# Stepwise changes to a nanobody against DhaG

Target, the DhaG protein from Bacillota: MINEDMVKKITSDLVSSLKPNKLTLDIAKKLLDKAENKAKEINIPVVIALVDEGGNLIAQHKMDDALLISVSLSLNKAYTSVATKMSTENLSELILPGKPLYTLENIKNITAVGGGIPIIINGNIVGAIGVSGGSVEEDILIAKSALEKI

Starting nanobody (VHH), numbered sequentially along the chain: EVQLVESGGGLVQPGGSLRLSCAASGFDVDVLASAWFRQAPGKEREGVSGIDNNDGSTYYADSVKGRFTISSDNAKNTVYLQMNSLRPEDTAVYYCARSWQSILALRKPSGYDYWGKGTLVTVSS

Structure prediction before any mutation:
């Protein structure tokens, strides 16, 4: 006899098999829209980058009047998040003097400034989002808002 | 909206077991870390256990190690805490929490972005 716990497990396995195991362009477009909506709401022009699990660019949007340096920084934040498997905010805590990863920022394309967040689907890191253009706190808020439902 | 809902609390005798559940909704993608905290009357909220959604690594407070087991079901967006061999000092409100940061840095409440309302666990003889 199949009990309720077994039914839940079977149903859960079926639902998991239907979810994408990659950061598709369609998902990336949705994340860009959500990040831009938040950035507009708080009136901060940003650049938003999405990279796949290999650190390769999927899509990047530069909002009007965003800073030129934010093009590079948004990409580097996204790359750093997938490369280290942690948010760049968390990484920034680990690169302080006397901390385990103090010299990590000497590595090319690594940026330990908040605004990068890994993206997880079905328990796997499939890529990352990177946001740059406001204060560190604003970049983090925008990135987190993109990953929340409406 | 983001919501975390705990369940499974209640009254239990010393030596008993409870299984807490934390169902999450309002995310398009998974968060990096999930954790359980607890707060006894008159004490500060303390970390109990955490799990990293990426590699499945876990941590446990020394006071619960060997008795409590954290696990997750990412397909259901649910995190569990199996509490065995319960003691009166385990009495507390238990909170689930989730964070966009790795659990390697997050044993303190300030590192968590989302919180449930809590579920009361009472261990009394």
């Amino acid at each position: 006899m199949i009990n309720e716990d077994m039914v839940k497990k079977i149903t859960s396995d079926l639902v998991s098999s239907l979810k994408p195991n990659k950061l598709t362009l369609d998902i990336a477009k949705k994340l860009l829209d959500k990040a831009e909506n938040k950035a507009k709401e708080i009136n901060i022009p940003v650049v938003i980058a999405l990279v796949d699990e290999g650190g390769n660019l999927i899509a990047q949007h530069k909002m009007d009047d965003a800073l030129l340096i934010s093009v590079s920084l948004s990409l580097n934040k996204a790359y750093t998040s997938v490369a280290t498997k942690m948010s760049t905010e968390n990484l920034s805590e680990l690169i302080l003097p006397g901390k385990p990863l103090y010299t990590l920022e000497n590595i090319k394309n690594i940026t330990a400034v908040g605004g990068g967040i890994p993206i997880i689907i079905n328990g796997n890191i499939v890529g990352a989002i990177g946001v740059s253009g406001g204060s560190v706190e604003e970049d983090i808020l925008i990135a987190k808002s993109a990953l929340e439902k409406i | 909206e983001v919501q975390l809902v705990e369940s499974g609390g209640g009254l239990v005798q010393p030596g008993g077991s409870l299984r807490l559940s934390c169902a999450a909704s309002g995310f398009d993608v998974d968060v990096l870390a999930s954790a359980w905290f607890r707060q006894a009357p008159g004490k500060e909220r303390e970390g109990v256990s955490g799990i990293d959604n990426n590699d499945g690594s876990t941590y446990y407070a020394d006071s619960v190690k060997g008795r409590f087991t954290i696990s997750s079901d990412n397909a259901k967006n649910t995190v569990y805490l199996q509490m065995n061999s319960l003691r009166p000092e385990d009495t507390a409100v238990y909170y689930c929490a989730r964070s966009w940061q790795s659990i390697l840095a997050l044993r303190k409440p300030s590192g968590y972005d989302y919180w449930g309302k809590g579920t009361l666990v009472t261990v009394s003889s």

All structures and binding outcomes described here were predicted computationally rather than measured.

## Step 1: Q101N

Q101N, in CDR3, improved predicted binding. The starting nanobody could not be placed reliably on DhaG, whereas this variant docked with Asn101 hydrogen-bonded to target Ser87 and resting against Asn90. The shorter amide may suit this polar patch. The variant became the template, the best design so far and the basis for further changes.

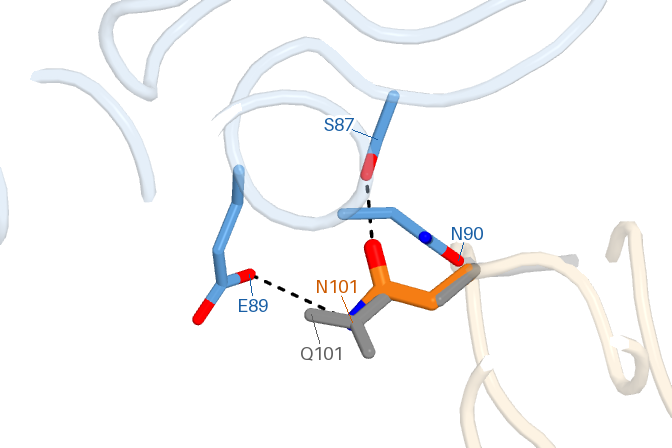
Q101N near target Ser87, Glu89 and Asn90, with the old side chain gray, the new one orange and target residues blue. The close-ups each come from a single predicted structure, whose polar contacts are dashed; the discussion ignores those that don't recur across predictions.

## Step 2: G26N and S102G

Together, G26N in CDR1 and S102G in CDR3 reduced predicted binding. The template's Gly26 and Ser102 had made backbone hydrogen bonds to target Lys149 and Asn90, respectively, but the variant had no dependable binding mode. Exchanging glycine alters backbone flexibility, so either change could have been responsible. Both were dropped.

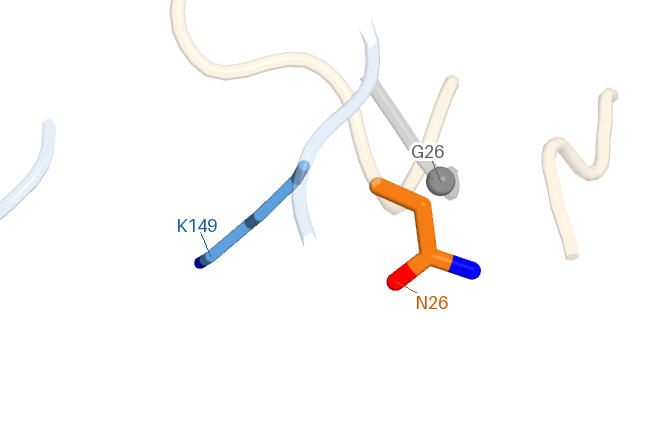
G26N beside target Lys149.

## Step 3: D30E

Predicted binding was essentially unchanged by D30E in CDR1. Like aspartate, glutamate paired its backbone with target Ile120, lay against that residue and hydrogen-bonded to the backbone of Asn122 and Gly123. Its extra methylene added only some contact with Asn122. The template kept Asp30.

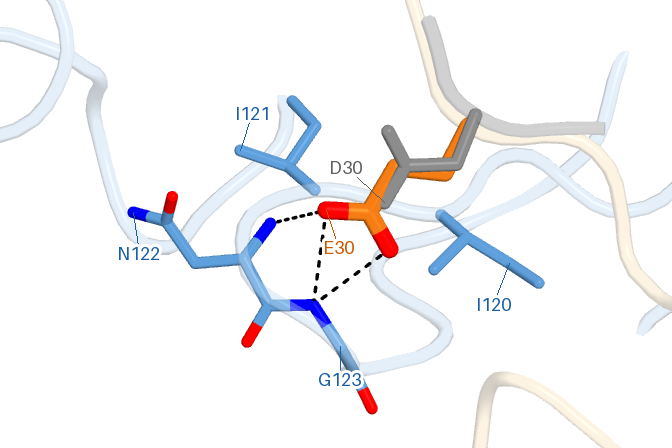
D30E with target Ile120, Ile121, Asn122 and Gly123.

## Step 4: D28T

D28T, in CDR1, was predicted to weaken binding greatly. Asp28 had formed a salt bridge with target Lys34, a backbone hydrogen bond with Leu147 and a contact with Lys149. With threonine, the nanobody's position became uncertain. This short, branched residue probably gave up the salt bridge without offering anything in return, and it was rejected.

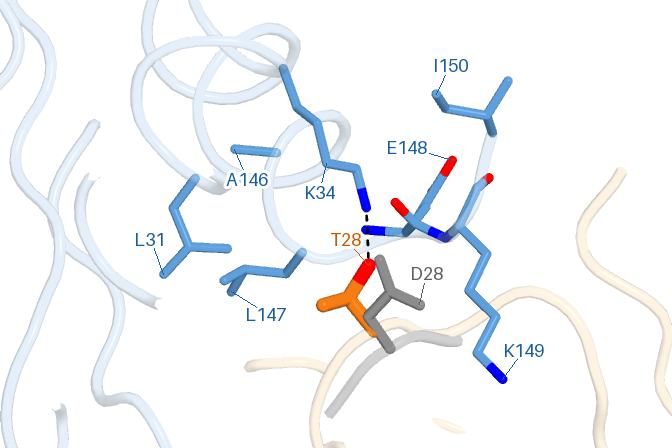
D28T among target Leu31, Lys34 and Ala146 through Ile150.

## Step 5: V31S

V31S, also in CDR1, sharply reduced predicted binding and was discarded. Val31 had only grazed target Ile120, yet the serine variant gave no reliable complex. So slight a contact does not explain the loss, although valine may help shape the loop.

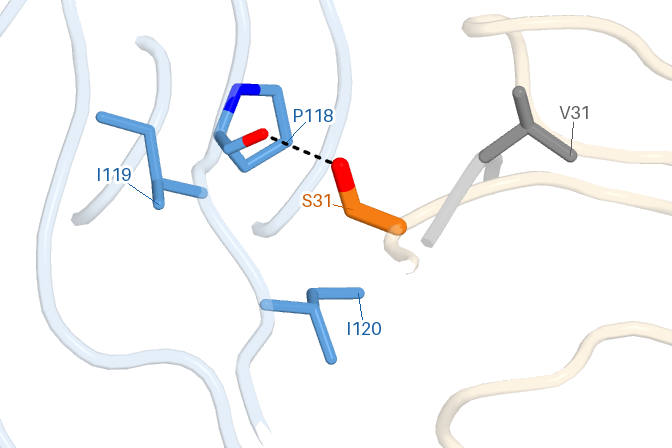
V31S near target Pro118, Ile119 and Ile120.

## Step 6: F27M

The CDR1 change F27M was predicted to be harmless, but no improvement. Phe27 had brushed target Leu147, Glu148 and Lys149, and methionine brushed only Lys149, suggesting that these marginal contacts mattered little. Phe27 stayed in the template.

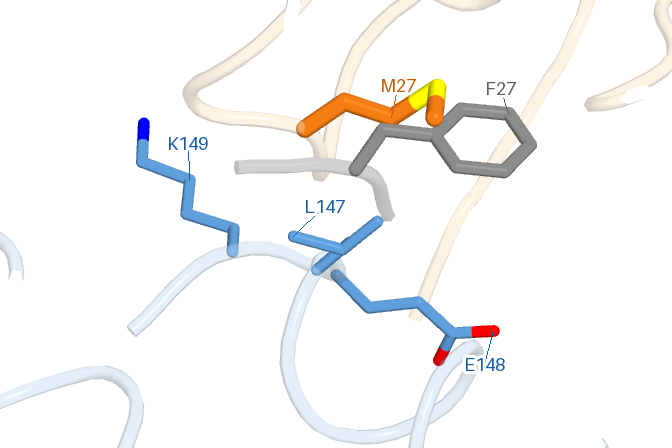
F27M beside target Leu147, Glu148 and Lys149.

## Step 7: D28Y and D30E

Combining D28Y with D30E was predicted to strengthen binding. Tyr28 gave up the salt bridge to target Lys34 but kept the backbone bond to Leu147, and it nestled against Lys30, Leu31, Lys34, Glu148 and Lys149. An aromatic ring is well suited to leucine and to the hydrocarbon stems of lysines. Glu30 behaved as in step 3, where it had made no difference alone, so tyrosine probably supplied most of the gain. Both changes entered the template.

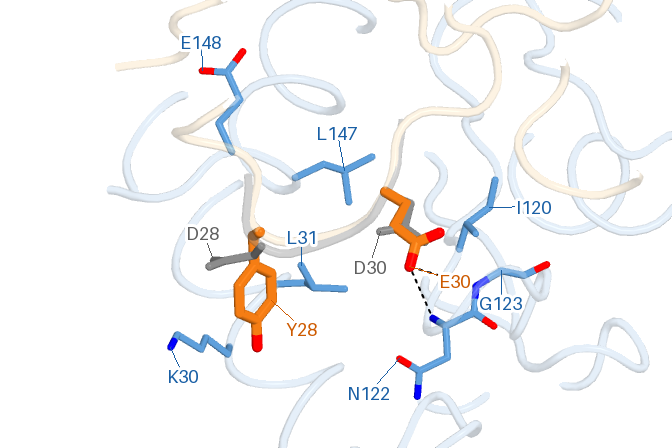
D28Y and D30E with target Lys30, Leu31, Ile120, Asn122, Gly123, Leu147 and Glu148.

## Step 8: Y28R and Y114A

Y28R, paired with Y114A in CDR3, was predicted to be very harmful. Tyr28 had covered the target's lysine-rich patch, and Tyr114 had both touched and hydrogen-bonded to target Glu148. The variant could not be docked with confidence. Arginine may have been repelled by the lysines, and alanine lacks tyrosine's ring and hydroxyl, but the effects could not be separated. Both tyrosines were retained.

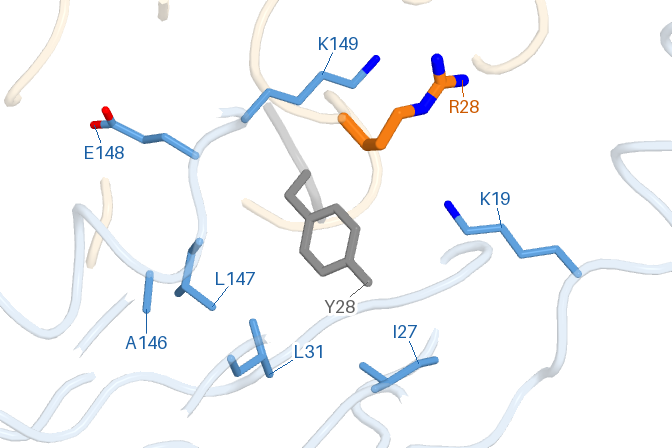
Y28R, laid onto the earlier design's pose, with target Lys19, Ile27, Leu31 and Ala146 through Lys149.

## Step 9: V29W

Predicted binding was greatly reduced by V29W in CDR1. Val29 had fitted against target Ile119 and Leu147, and no clear binding mode survived its replacement. This hydrophobic site probably had too little room for an indole ring. The template kept valine.

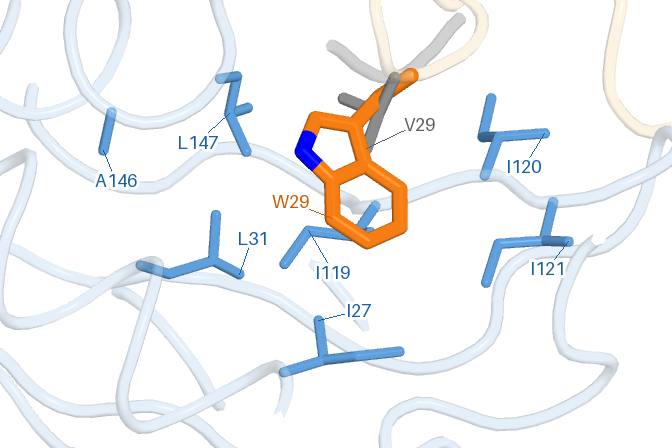
V29W among target Ile27, Leu31, Ile119, Ile120, Ile121, Ala146 and Leu147.

## Step 10: F27M and I103L

F27M combined with I103L in CDR3 was predicted to weaken binding severely, and neither was kept. The nanobody lost its defined placement, although Phe27 had made only glancing contacts and Ile103 no persistent ones. Methionine had been tolerated in step 6, which casts suspicion on I103L or the combination, but the template had since changed. The contacts did not explain the result.

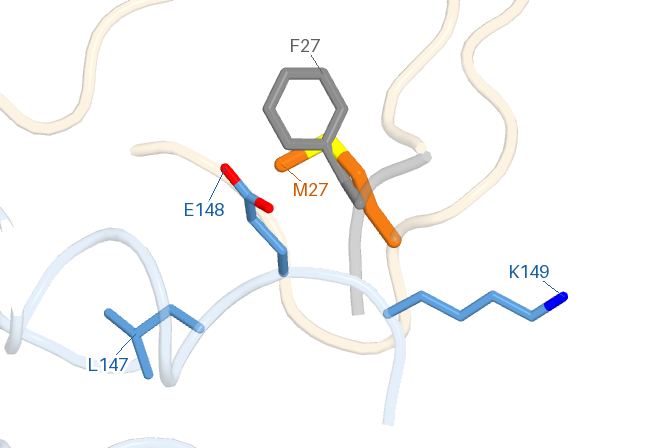
F27M near target Leu147, Glu148 and Lys149.

## Step 11: D52N and L104A

D52N in CDR2 and L104A in CDR3 left predicted binding about the same. Neither position touched DhaG consistently before or after, which may explain why losing a charge and a hydrophobic side chain was tolerated. The template was not updated.

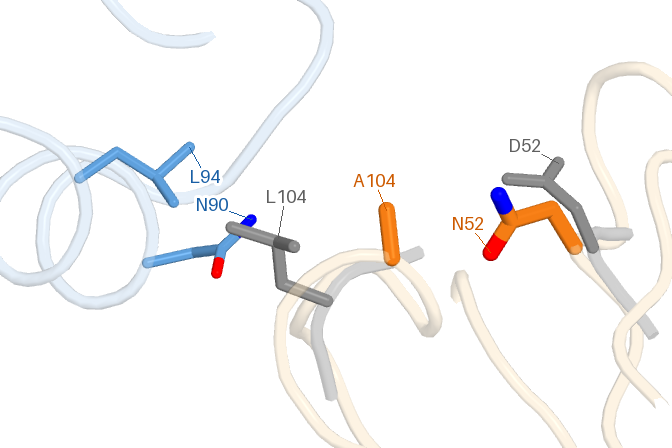
L104A and D52N with target Asn90 and Leu94.

## Step 12: G26Y

G26Y was predicted to be strongly harmful. The backbone bond between Gly26 and target Lys149 gave way to a poorly defined complex. Both variants lacking this glycine fared worse, so the loop may need its small size or conformational freedom. Gly26 was retained.

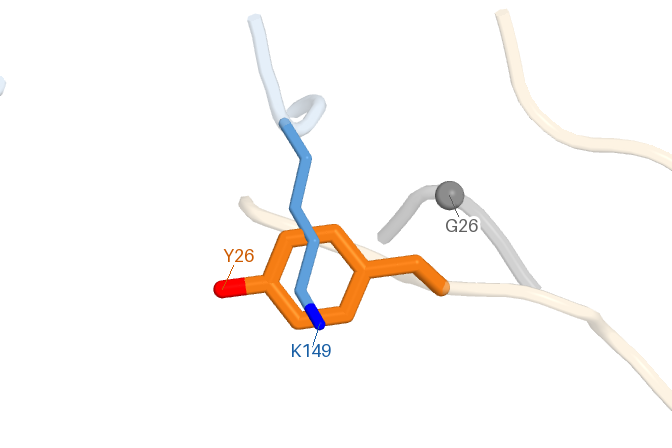
G26Y, laid onto the earlier design's pose, beside target Lys149.

## Step 13: F27I

With F27I, predicted binding was markedly reduced. The variant had no trustworthy placement, a loss out of proportion to Phe27's faint contacts with target Leu147, Glu148 and Lys149. Isoleucine branches next to the backbone, unlike phenylalanine or methionine, and may have distorted CDR1. It was not adopted.

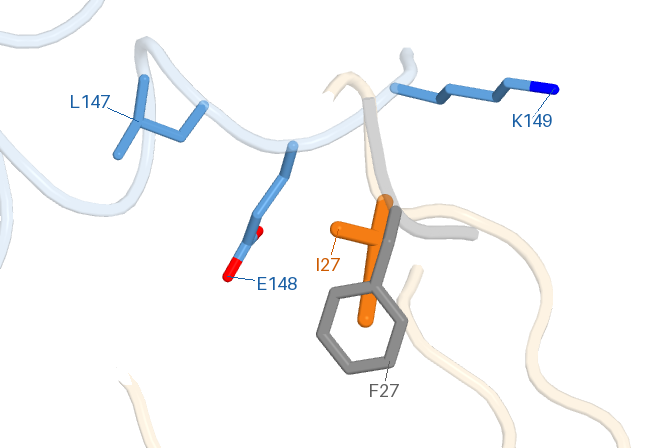
F27I alongside target Leu147, Glu148 and Lys149.

## Step 14: E30W

E30W was predicted to weaken binding drastically and was set aside. Glu30 had engaged target Ile120 and hydrogen-bonded to the backbone of Asn122 and Gly123, whereas the tryptophan variant failed to dock reliably. Both acidic residues had worked here, suggesting that this target loop favors a carboxylate over a bulky ring.

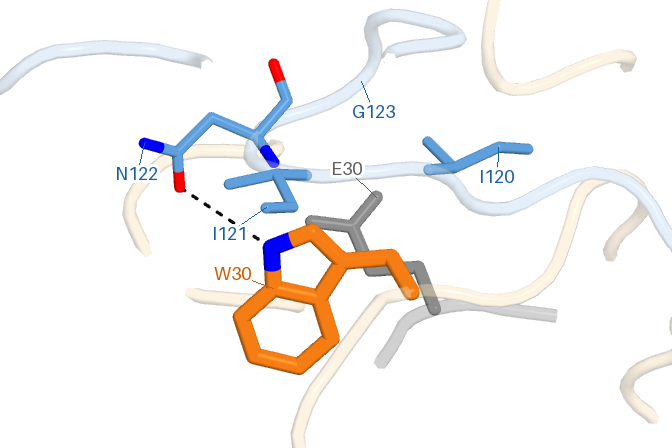
E30W facing target Ile120, Ile121, Asn122 and Gly123.

## Step 15: D113Q

D113Q, in CDR3, reduced predicted binding. Asp113 had lain against target Lys144 and formed a salt bridge with it, but neutral glutamine made no lasting contact. New contacts from binder Trp100 to target Ile140 and from binder Tyr114 to Lys144 apparently did not compensate. The template kept aspartate.

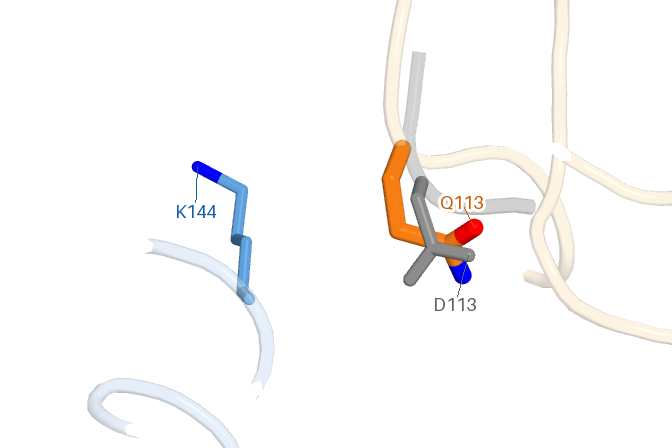
D113Q next to target Lys144.

## Step 16: V31L

The change V31L was predicted to be harmful, though less so than serine had been. Leucine lost even valine's light touch on target Ile120. Since both a smaller polar residue and a larger hydrophobic one did worse, valine's particular shape may matter to CDR1. Val31 remained.

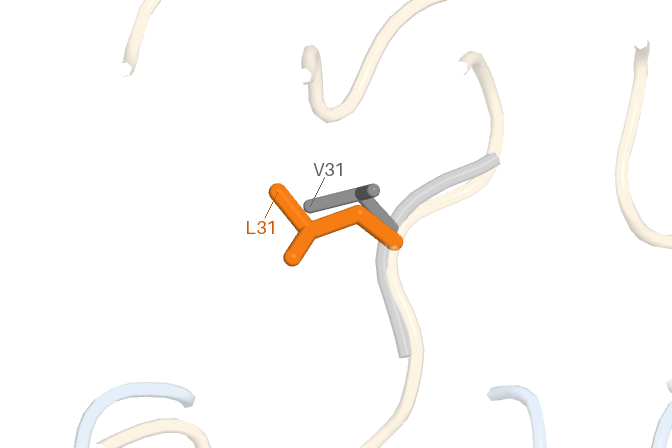
V31L, with no target residue close enough to be drawn.

## Step 17: N53T

Predicted binding was improved by N53T in CDR2. Asn53 had merely skimmed target Gly123, whereas threonine settled against Ile120. Its methyl group plausibly offered a better partner for this hydrophobic strand residue. The change was carried into the template.

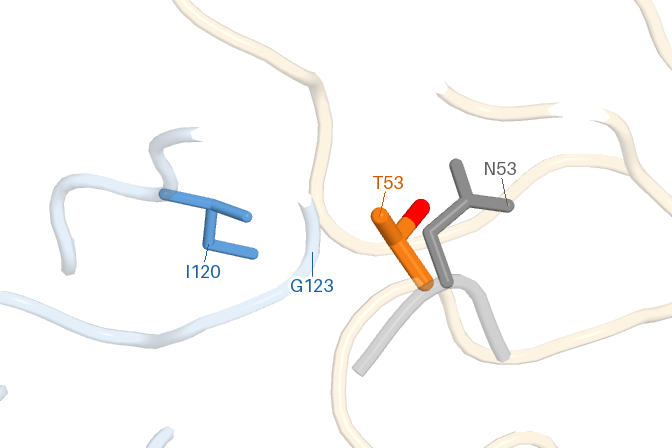
N53T with target Ile120 and Gly123.

## Step 18: Y112W

Y112W, in CDR3, was predicted to strengthen binding and was kept. Neither residue made sustained contact with DhaG, but binder Leu32 gained a contact with target Pro118. The effect was probably indirect, perhaps through a shift in how the loops sat against each other.

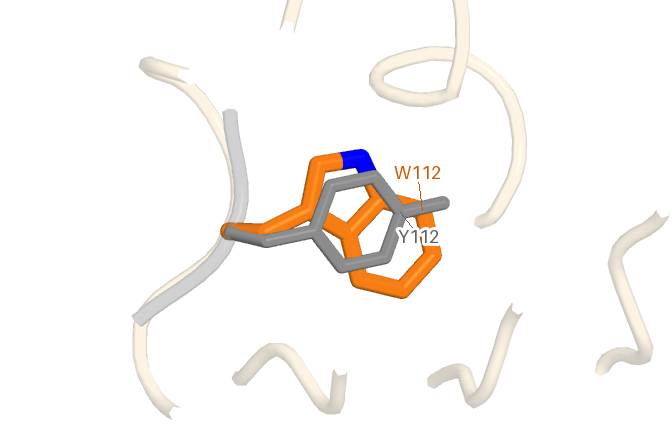
Y112W, with no target residue near enough to be shown.

## Final design

The best design overall carried Q101N, D28Y, D30E, N53T and Y112W. Its predicted binding was greatly improved over the start, and its interface was modelled with confidence.

Final sequence: EVQLVESGGGLVQPGGSLRLSCAASGFYVEVLASAWFRQAPGKEREGVSGIDTNDGSTYYADSVKGRFTISSDNAKNTVYLQMNSLRPEDTAVYYCARSWNSILALRKPSGWDYWGKGTLVTVSS

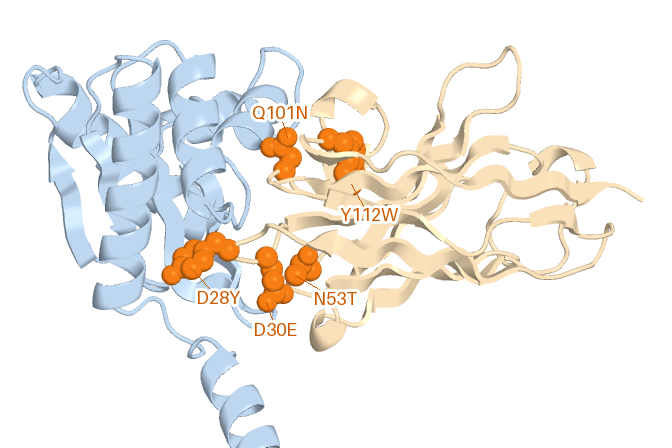
The final complex, with the target pale blue, the binder pale orange and side chains that differ from the start as orange spheres.

## What the predictions favor against DhaG

The predictions favored a CDR1 held by backbone hydrogen bonds to target Ile120, Leu147 and Lys149. The preferred binder residues were glycine at 26, tyrosine at 28 against the lysine-rich helix surface, a compact hydrophobic residue at 29, an acid at 30 and valine at 31. Binder Leu32 and Thr53 added nonpolar contact with target Ile120.

In CDR3, the models favored asparagine at 101 for target Ser87 and a negative charge at 113 for target Lys144. Tryptophan at 112 appeared to help indirectly. Binder Trp100 lay against target Ile117, Lys144 and Leu147, binder Lys108 paired with target Glu93, and binder Tyr114 hydrogen-bonded to target Glu148, although these three were never varied alone.

The predictions argued against large aromatics at binder positions 26, 29 and 30, isoleucine at 27, threonine at 28, serine or leucine at 31, and loss of the charge at 113. Positions 27 and 31 showed that even residues with little target contact can be costly to change.